The binder covers a stretch of helices and adjoining loops, with both greasy and polar side chains, on the antitoxin SocA-like Panacea domain-containing protein from Bifidobacteriaceae. All structures and outcomes here are computed, and none has been confirmed by experiment.

The target sequence: MTTALELANLFIKAHGYDLILNNVRLNTLVYWAQVESFRIWQKPVFTDHVEAWLMGPVALEVFQAFKGYGKRRLVLPRGEIASDQLSLSLVADVMDKYGFLTTYDLVCFTQRPGSAWQLAYQQGAESQITEDLILASTDGVVQPKSQGSLAAAIEQVNRTWPNTFRILKNA

The starting binder, an 82-residue miniprotein: MKKKKLSKREEIRRKAYEEAEKMLDPFLYGDDDEREELRKEIKTLDPDILFFVFLIFLEFFLQSGNKKAYKVFILFLKFVLR

In silico complex, binder last:
């Protein structure tokens, strides 16, 4: 059984240079790894508690390890890195399902009405997001959509304006 | 193994993507100090980057139509024009 921090370090090692990971995005991806572990394997990937903070789900040890960075990009693991097959599989699965979303998209999805985060947060700030809450919420069954996301807007701009610099230069 | 050097245009787009994502929290949830710091940063950005950020926020508003996307777009315009 890995820790939440060891799993966070795996996200950073595997994807810290492919994606812009900040503390919020990292903690949120770690949370979804736990949800996906419950969905796919009917067991947790880590036993650390996840709490419902204003900015989203937080494993305290993950937040504390990286709080000195503020909102800046995380590229260096802090401590041991998860290497077990469950952790490797879940990081890959989470990146496939959630990794294309911006931090903004991910926060919006995670905090949506009926989410486990909302159910826990309504009980009090920093309340634990338990397995029972996850399974009672829509988190147990839904996946994020590209439609209407900031990520989709960025993709559309890239498709519509592939030569924006050329247009500005010639104007 | 091998690193592909990005063209100047690709670097501008990547920087604009990074800047757009970075601006969201200050616009939506920031206090006066965070927003003033953002205003200063925007004034220092390359105009080509700002234009691409404008396109991203415009498209985000047009695709989603939601209140947050509108707020971000309007605040961005206010900060650019001042």
């Amino acid at each position: 059984m890995t820790t939440a921090l060891e799993l966070a370090n795996l996200f950073i090692k595997a994807h810290g240079y492919d994606l812009i990971l900040n503390n919020v995005r990292l903690n949120t991806l770690v949370y979804w790894a736990q949800v996906e572990s419950f969905r796919i394997w009917q067991k947790p990937v880590f036993t650390d508690h996840v709490e419902a903070w204003l900015m989203g789900p937080v494993a305290l040890e993950v937040f504390q390890a990286f709080k000195g960075y503020g909102k800046r990009r995380l590229v260096l693991p802090r401590g041991e890195i998860a290497s077990d097959q469950l952790s490797l599989s879940l990081v890959a699965d989470v990146m496939d399902k959630y990794g294309f979303l911006t931090t903004y998209d991910l926060v919006c999805f995670t905090q949506r009405p009926g989410s486990a985060w909302q159910l826990a947060y309504q009980q009090g700030a920093e309340s634990q997001i338990t397995e029972d809450l996850i399974l009672a919420s829509t988190d147990g069954v839904v996946q994020p959509k590209s439609q209407g996301s900031l990520a989709a807007a960025i993709e559309q701009v890239n498709r519509t304006w592939p030569n924006t610099f050329r247009i500005l230069k010639n104007a | 193994m091998k690193k592909k050097k990005l063209s100047k245009r690709e670097e501008i787009r990547r920087k604009a993507y990074e800047e757009a994502e970075k601006m969201l929290d200050p616009f939506l949830y920031g206090d006066d100090d965070e927003r003033e710091e953002l205003r200063k940063e925007i004034k220092t950005l390359d105009p080509d980057i700002l234009f691409f950020v404008f396109l991203i926020f415009l498209e985000f508003f047009l695709q989603s139509g939601n209140k947050k996307a509108y707020k971000v777009f309007i605040l961005f315009l206010k900060f650019v024009l001042r």

Every substitution is in the binder. Each mutant is built on and compared with the baseline, the best design so far, which changes only when a mutant improves on it.

How would Phe52 to Tyr change the interaction with the target? It likely wouldn't change it. In the binder's third helix, Phe52 rests against the target's Val157. Tyrosine keeps that contact, reaches the target's Trp161 and Thr164, and hydrogen bonds to their backbones. The new bonds may only repay the cost of taking a hydroxyl out of water.

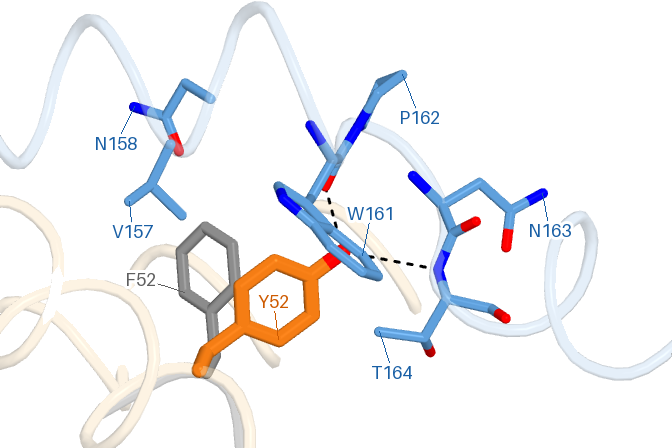
Phe52 to Tyr near target Val157, Trp161 and Thr164, with the old side chain gray, the new one orange and target residues blue. These views use one predicted model apiece and draw its polar contacts as dashes; the text follows the consensus of the predictions, so the two can differ.

Is binding enhanced by Leu28 to Gly? No, it is predicted to be greatly diminished. Leu28, in the first helix, lies against the target's Tyr104, and the mutant cannot be placed reliably on the target. Glycine probably both removes a nonpolar contact and loosens the helix.

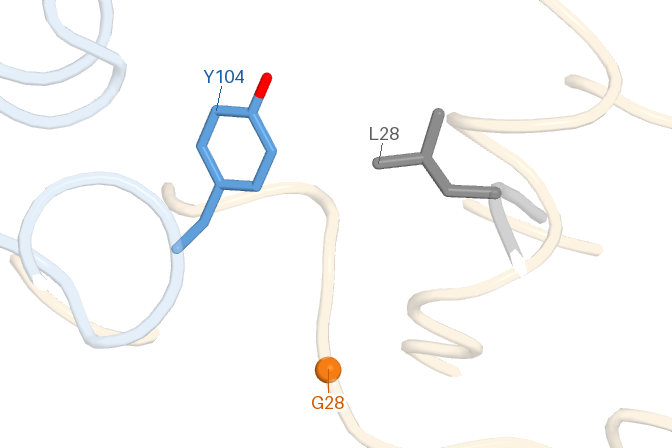
Leu28 to Gly beside target Tyr104, laid onto the baseline pose.

Does the mutant with Glu21 to Tyr and Leu55 to Glu bind more tightly than the baseline? No, far less tightly, by prediction. Glu21, in the first helix, hydrogen bonds to the side chain and backbone of target Thr103, while Leu55, in the third, meets target Val157 and Trp161. No dependable complex emerges. Either a bulky ring at the polar site or a charge at the greasy one could be responsible.

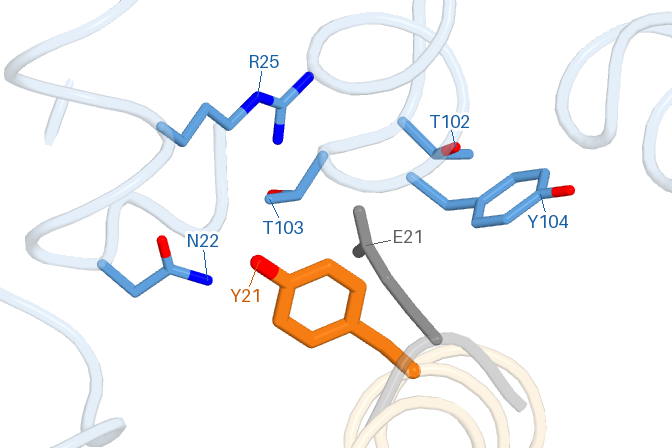
Glu21 to Tyr near target Thr102, Thr103 and Tyr104, laid onto the baseline pose.

How would Lys8 to Phe, Arg9 to Glu and Phe52 to Gln change the interaction? They would likely leave it much the same. Lys8 has no steady partner, and Phe8 only grazes target Phe165. Arg9 sits near the like charge of target Arg166, whereas Glu9 contacts Phe165. Gln52 trades target Val157 for Phe165 and a hydrogen bond to Thr164.

Elsewhere, binder Gln63 gains target Ala153, binder Phe51 loses target Trp161, and binder Glu21 loses its bond to the side chain of target Thr103. Gains and losses may cancel.

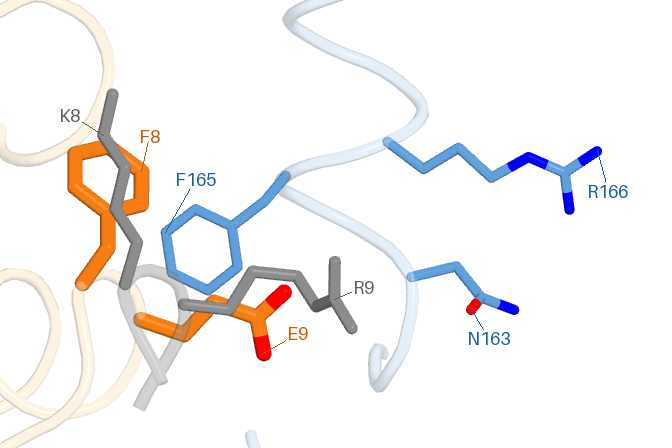
Arg9 to Glu and Lys8 to Phe near target Asn163, Phe165 and Arg166.

Is binding enhanced by Asp48 to Met? No, it is predicted to be essentially unaltered. Asp48, in the third helix, just brushes target Phe165 and Leu168, and methionine just brushes Phe165. A greasier side chain seems to gain little with so slight a contact.

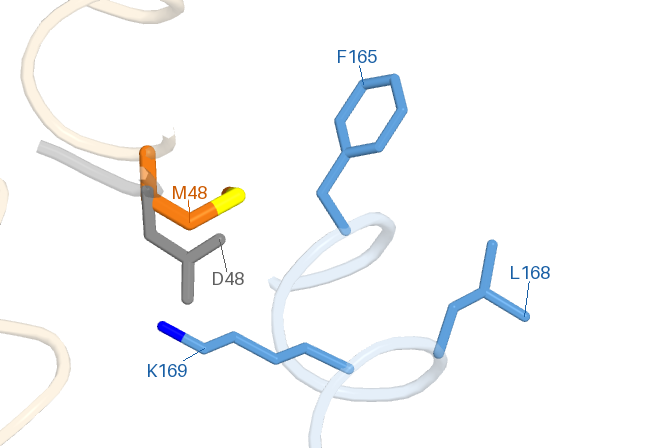
Asp48 to Met near target Phe165, Leu168 and Lys169.

Do Leu24 to Phe, Glu34 to Gly and Leu55 to Asp tighten binding? No, the modelled binding is far weaker, with no trustworthy placement. Leu24, in the first helix, touches target Tyr104, and Glu34, in the second, has no steady partner. An acid again replaces Leu55 beside target Val157 and Trp161, a plausible cause that cannot be separated from the other substitutions.

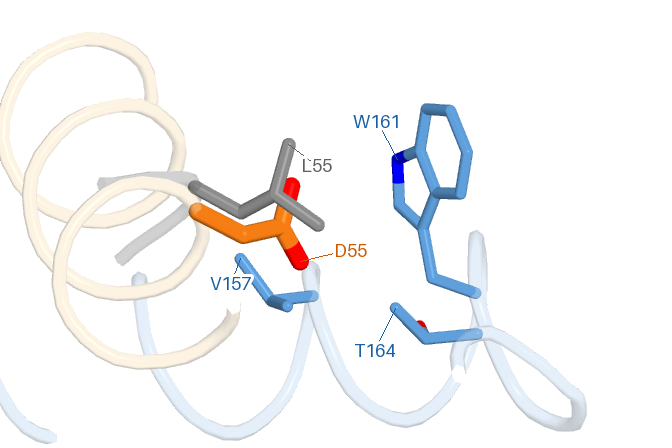
Leu55 to Asp near target Val157, Trp161 and Thr164, laid onto the baseline pose.

How would Glu21 to Ala and Glu34 to Asp change the interaction? They are expected to weaken it greatly, leaving the binder's position uncertain. Alanine cannot make Glu21's hydrogen bonds to target Thr103. That looks more costly than shortening Glu34, which has no steady contact, though neither is tested alone.

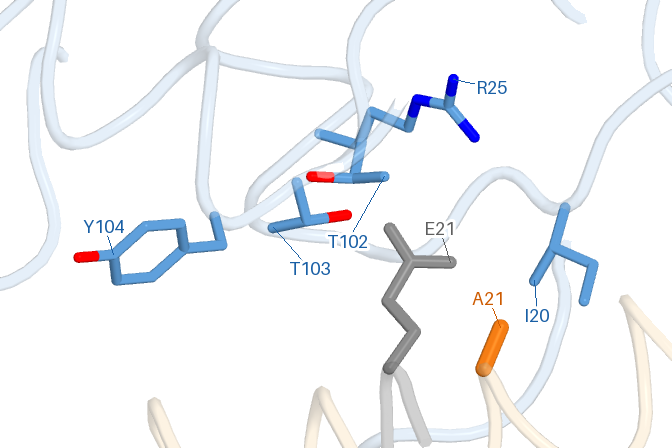
Glu21 to Ala near target Arg25, Thr102, Thr103 and Tyr104.

Is binding enhanced by Glu21 to Leu with Ser64 to Phe? No, it is predicted to fall sharply, and no convincing complex forms. Leucine offers target Thr103 no hydrogen bond. Ser64, in a binder loop, nestles against target Gly148, where a ring may not fit. Either change could account for the loss.

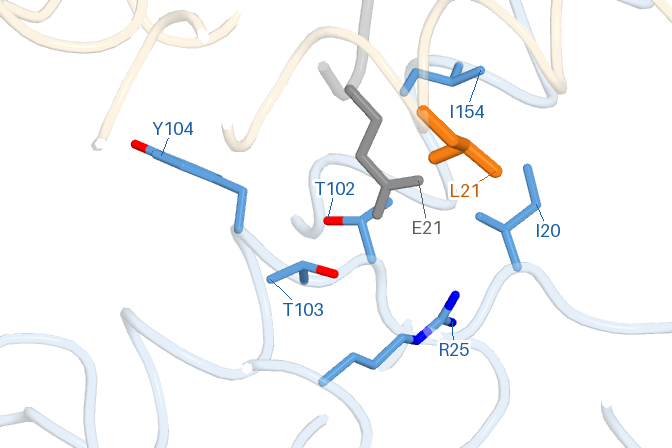
Glu21 to Leu near target Thr102, Thr103 and Tyr104.

Does the Ile56 to Arg mutant bind more tightly than the baseline? No, it is modelled to bind far less tightly. Ile56, in the third helix, sits against target Ile154 and Val157, and the mutant finds no reliable position. A long, charged side chain probably suits this nonpolar patch poorly.

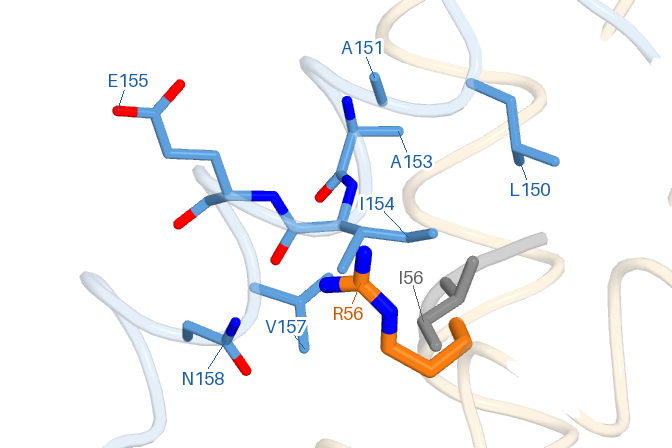
Ile56 to Arg near target Leu150, Ile154 and Val157, laid onto the baseline pose.

How would Glu18 to Ile change the interaction? It likely wouldn't change it. Both side chains touch target Ile20 from the first helix, so this contact seems to accept either chemistry. Elsewhere, binder Met1 reaches the target's Tyr17, and binder Arg14 approaches the like charge of target Arg73.

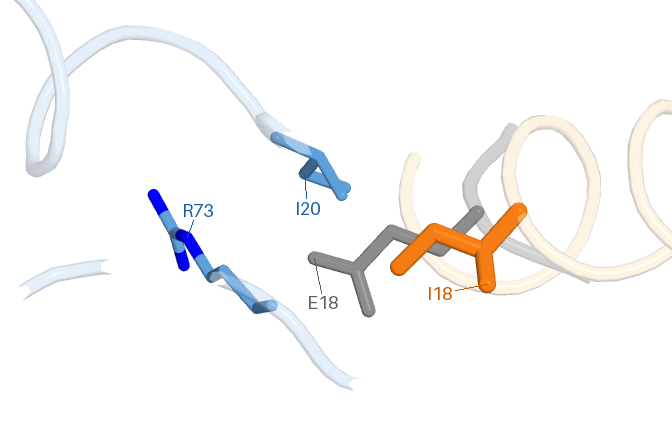
Glu18 to Ile near target Ile20 and Arg73.

Is binding enhanced by Arg13 to Phe? Yes, it is predicted to be enhanced, and this mutant becomes the baseline. Arg13, in the first helix, hydrogen bonds to the backbone of target Pro162. Phenylalanine instead lies across target Ile154, Val157 and Asn158, extending the nonpolar contact. Binder Arg9 also gains hydrogen bonds to target Asn158 and the backbone of Trp161, so the benefit may be partly indirect.

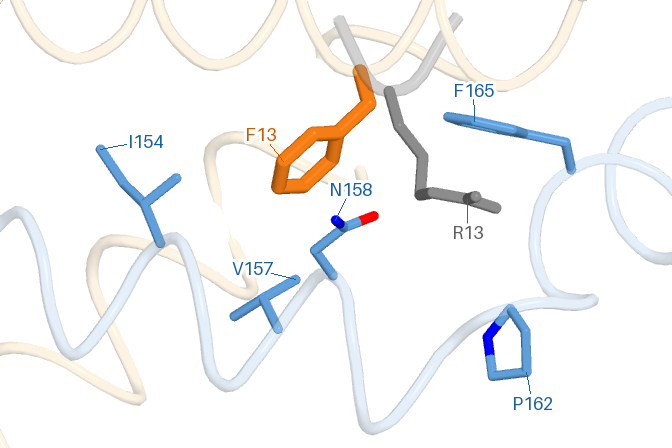
Arg13 to Phe near target Ile154, Val157, Asn158 and Pro162.

Do Arg14 to Glu, Val53 to Ile and Glu59 to Ala tighten binding? No, predicted binding stays about as tight. Glu14 touches target Ile20, where arginine has no steady contact, and position 53 has no steady partner either way. In the third helix, Ala59 keeps target Ala153 but gives up Gln156 and Val157. Binder Gln63 may compensate by hydrogen bonding to target Gln156 and the backbone of Ala153.

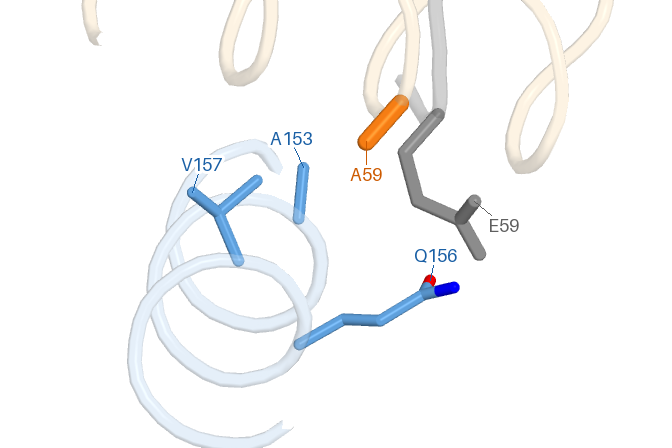
Glu59 to Ala near target Ala153, Gln156 and Val157.

How would Glu21 to Ala and Ile56 to Met change the interaction? They would likely weaken it severely, with no dependable placement. The hydrogen bonds to target Thr103 go, and a flexible chain replaces the branched one against target Ile154 and Val157. Every mutant lacking Glu21 fares badly, which implicates it, but each carries another substitution too.

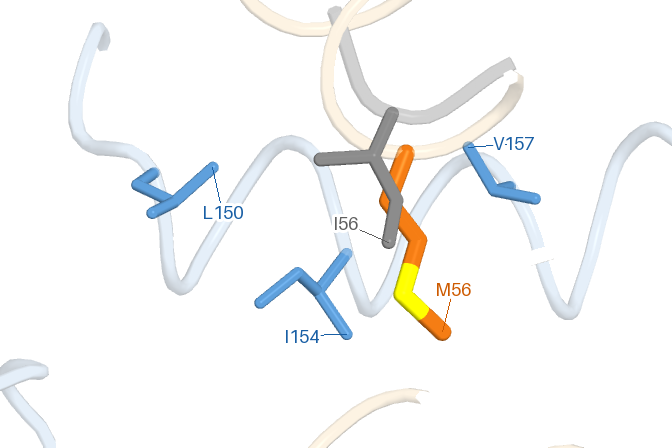
Ile56 to Met near target Leu150, Ile154 and Val157.

Is binding enhanced by Ser64 to Arg? No, the prediction is a steep decline. Serine fits against target Gly148, and with arginine the binder cannot be positioned with confidence. Alongside the phenylalanine mutant, this suggests the loop has little room for bulk.

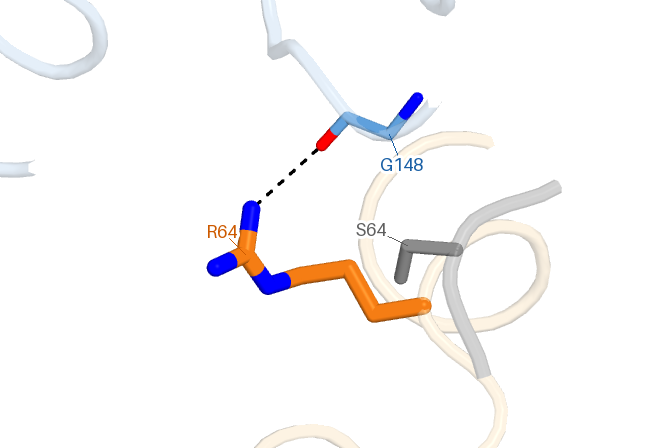
Ser64 to Arg beside target Gly148.

Does the mutant with Tyr17 to His and Leu81 to Lys bind more tightly than the baseline? Yes, by prediction, and both substitutions carry forward. The binder's Tyr17, in the first helix, touches target Thr102 and Ile154, while the smaller histidine keeps only Ile154. Position 81, in a loop, has no steady target contact before or after. The contacts do not explain the gain.

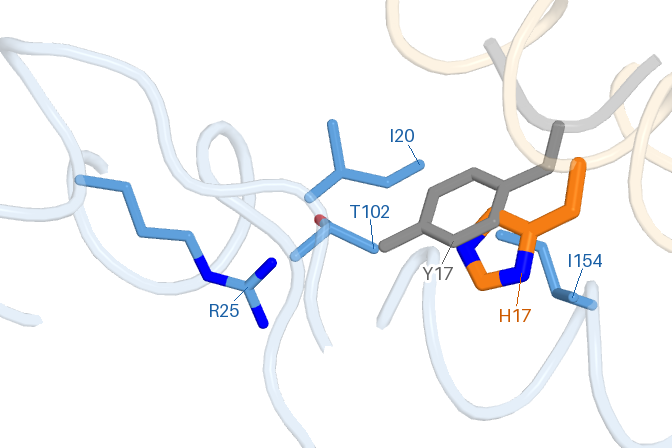
Binder Tyr17 to His near target Ile20, Thr102 and Ile154.

How would Arg9 to Ala change the interaction? It is expected to weaken it greatly. From the first helix, Arg9 now hydrogen bonds to the side chain of target Asn158 and the backbones of Asn158, Trp161 and Pro162. Alanine loses these, touching target Phe165 instead as the binder shifts. The earlier mutant with Glu9 may have been tolerated because this network had not yet formed.

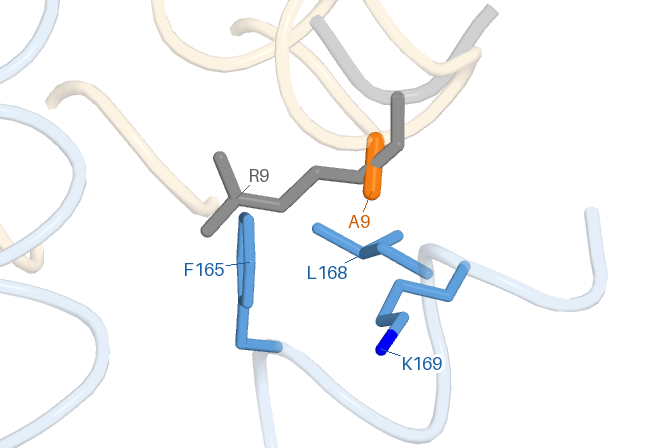
Arg9 to Ala near target Phe165, Leu168 and Lys169, with the old binder laid onto the new pose.

Is binding enhanced by Leu38 to Val, Asp48 to Glu and Lys68 to Asp? Yes, the computed binding is enhanced, and all three enter the baseline. Position 38, in the second helix, has no steady target contact, and either acid at 48 touches target Phe165. In the fourth helix, Lys68 only skims target Tyr104, whereas aspartate sits against it and forms a hydrogen bond. That is a plausible source of the gain, though no mutant isolates it.

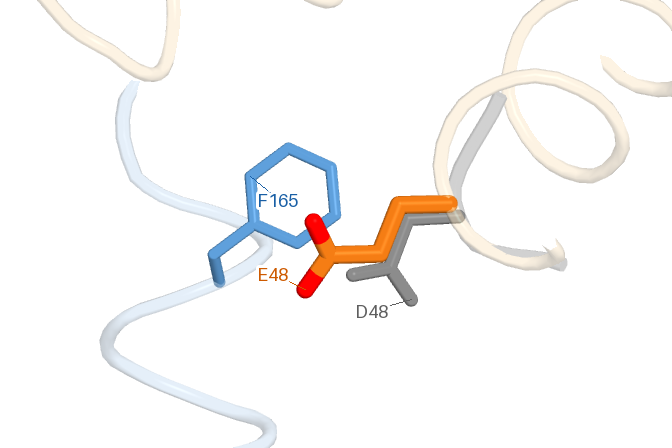
Asp48 to Glu beside target Phe165.

Does the Leu24 to Phe mutant bind more tightly than the baseline? No, about as tightly, by prediction. Both side chains meet target Tyr104 and Leu150, and binder Phe60 picks up target Ala153. The ring seems to fit, hinting that the earlier loss involving Phe24 came from its companions, though the baseline has since changed.

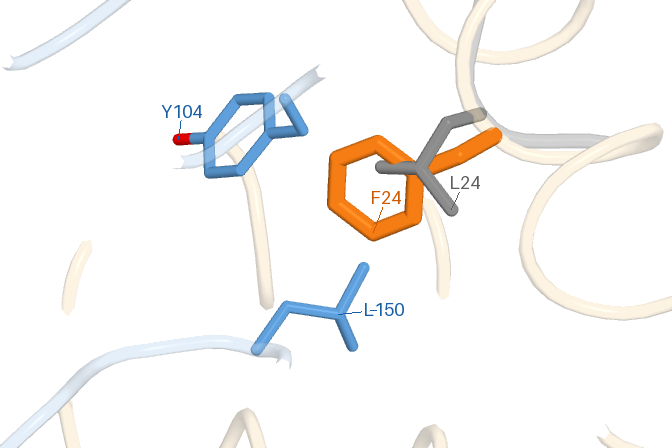
Leu24 to Phe near target Tyr104 and Leu150.

The best design overall carries Arg13 to Phe, Tyr17 to His, Leu38 to Val, Asp48 to Glu, Lys68 to Asp and Leu81 to Lys. It is predicted to bind far better than the start, with a confidently modelled interface.

Its sequence: MKKKKLSKREEIFRKAHEEAEKMLDPFLYGDDDEREEVRKEIKTLDPEILFFVFLIFLEFFLQSGNKDAYKVFILFLKFVKR

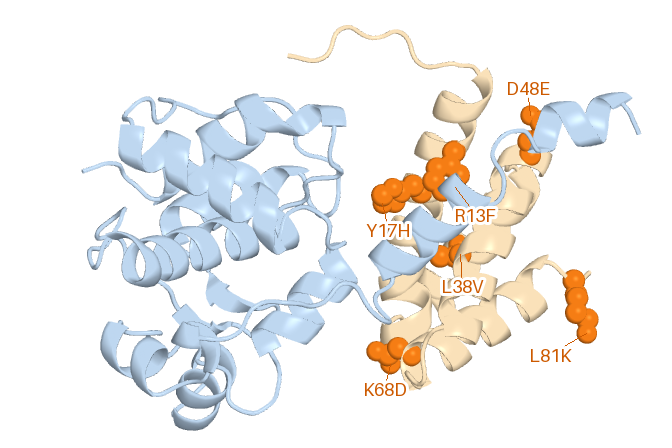
The final complex, with the target pale blue, the binder pale orange and side chains that differ from the start as orange spheres.

What does this target want from a binder? The predictions favor nonpolar cover for its Ile154, Val157 and Trp161, supplied by binder Phe13, Leu55 and Ile56. Around the target's Tyr104 and Leu150, they favor binder Leu28, Phe60 and either leucine or phenylalanine at 24.

They also favor well-placed polar groups: binder Arg9 bonding to the target from Asn158 to Pro162, probably Glu21 at target Thr103, and possibly Asp68 at target Tyr104. Binder Glu18 and Glu34 form salt bridges with target Arg73 and Lys71, of untested value, while binder positions 48 and 52 tolerate some variety. The predictions argue against charge at binder positions 55 and 56, bulk at 64, and stripping the side chains from Leu28 or from Arg9 once its hydrogen bonds are in place.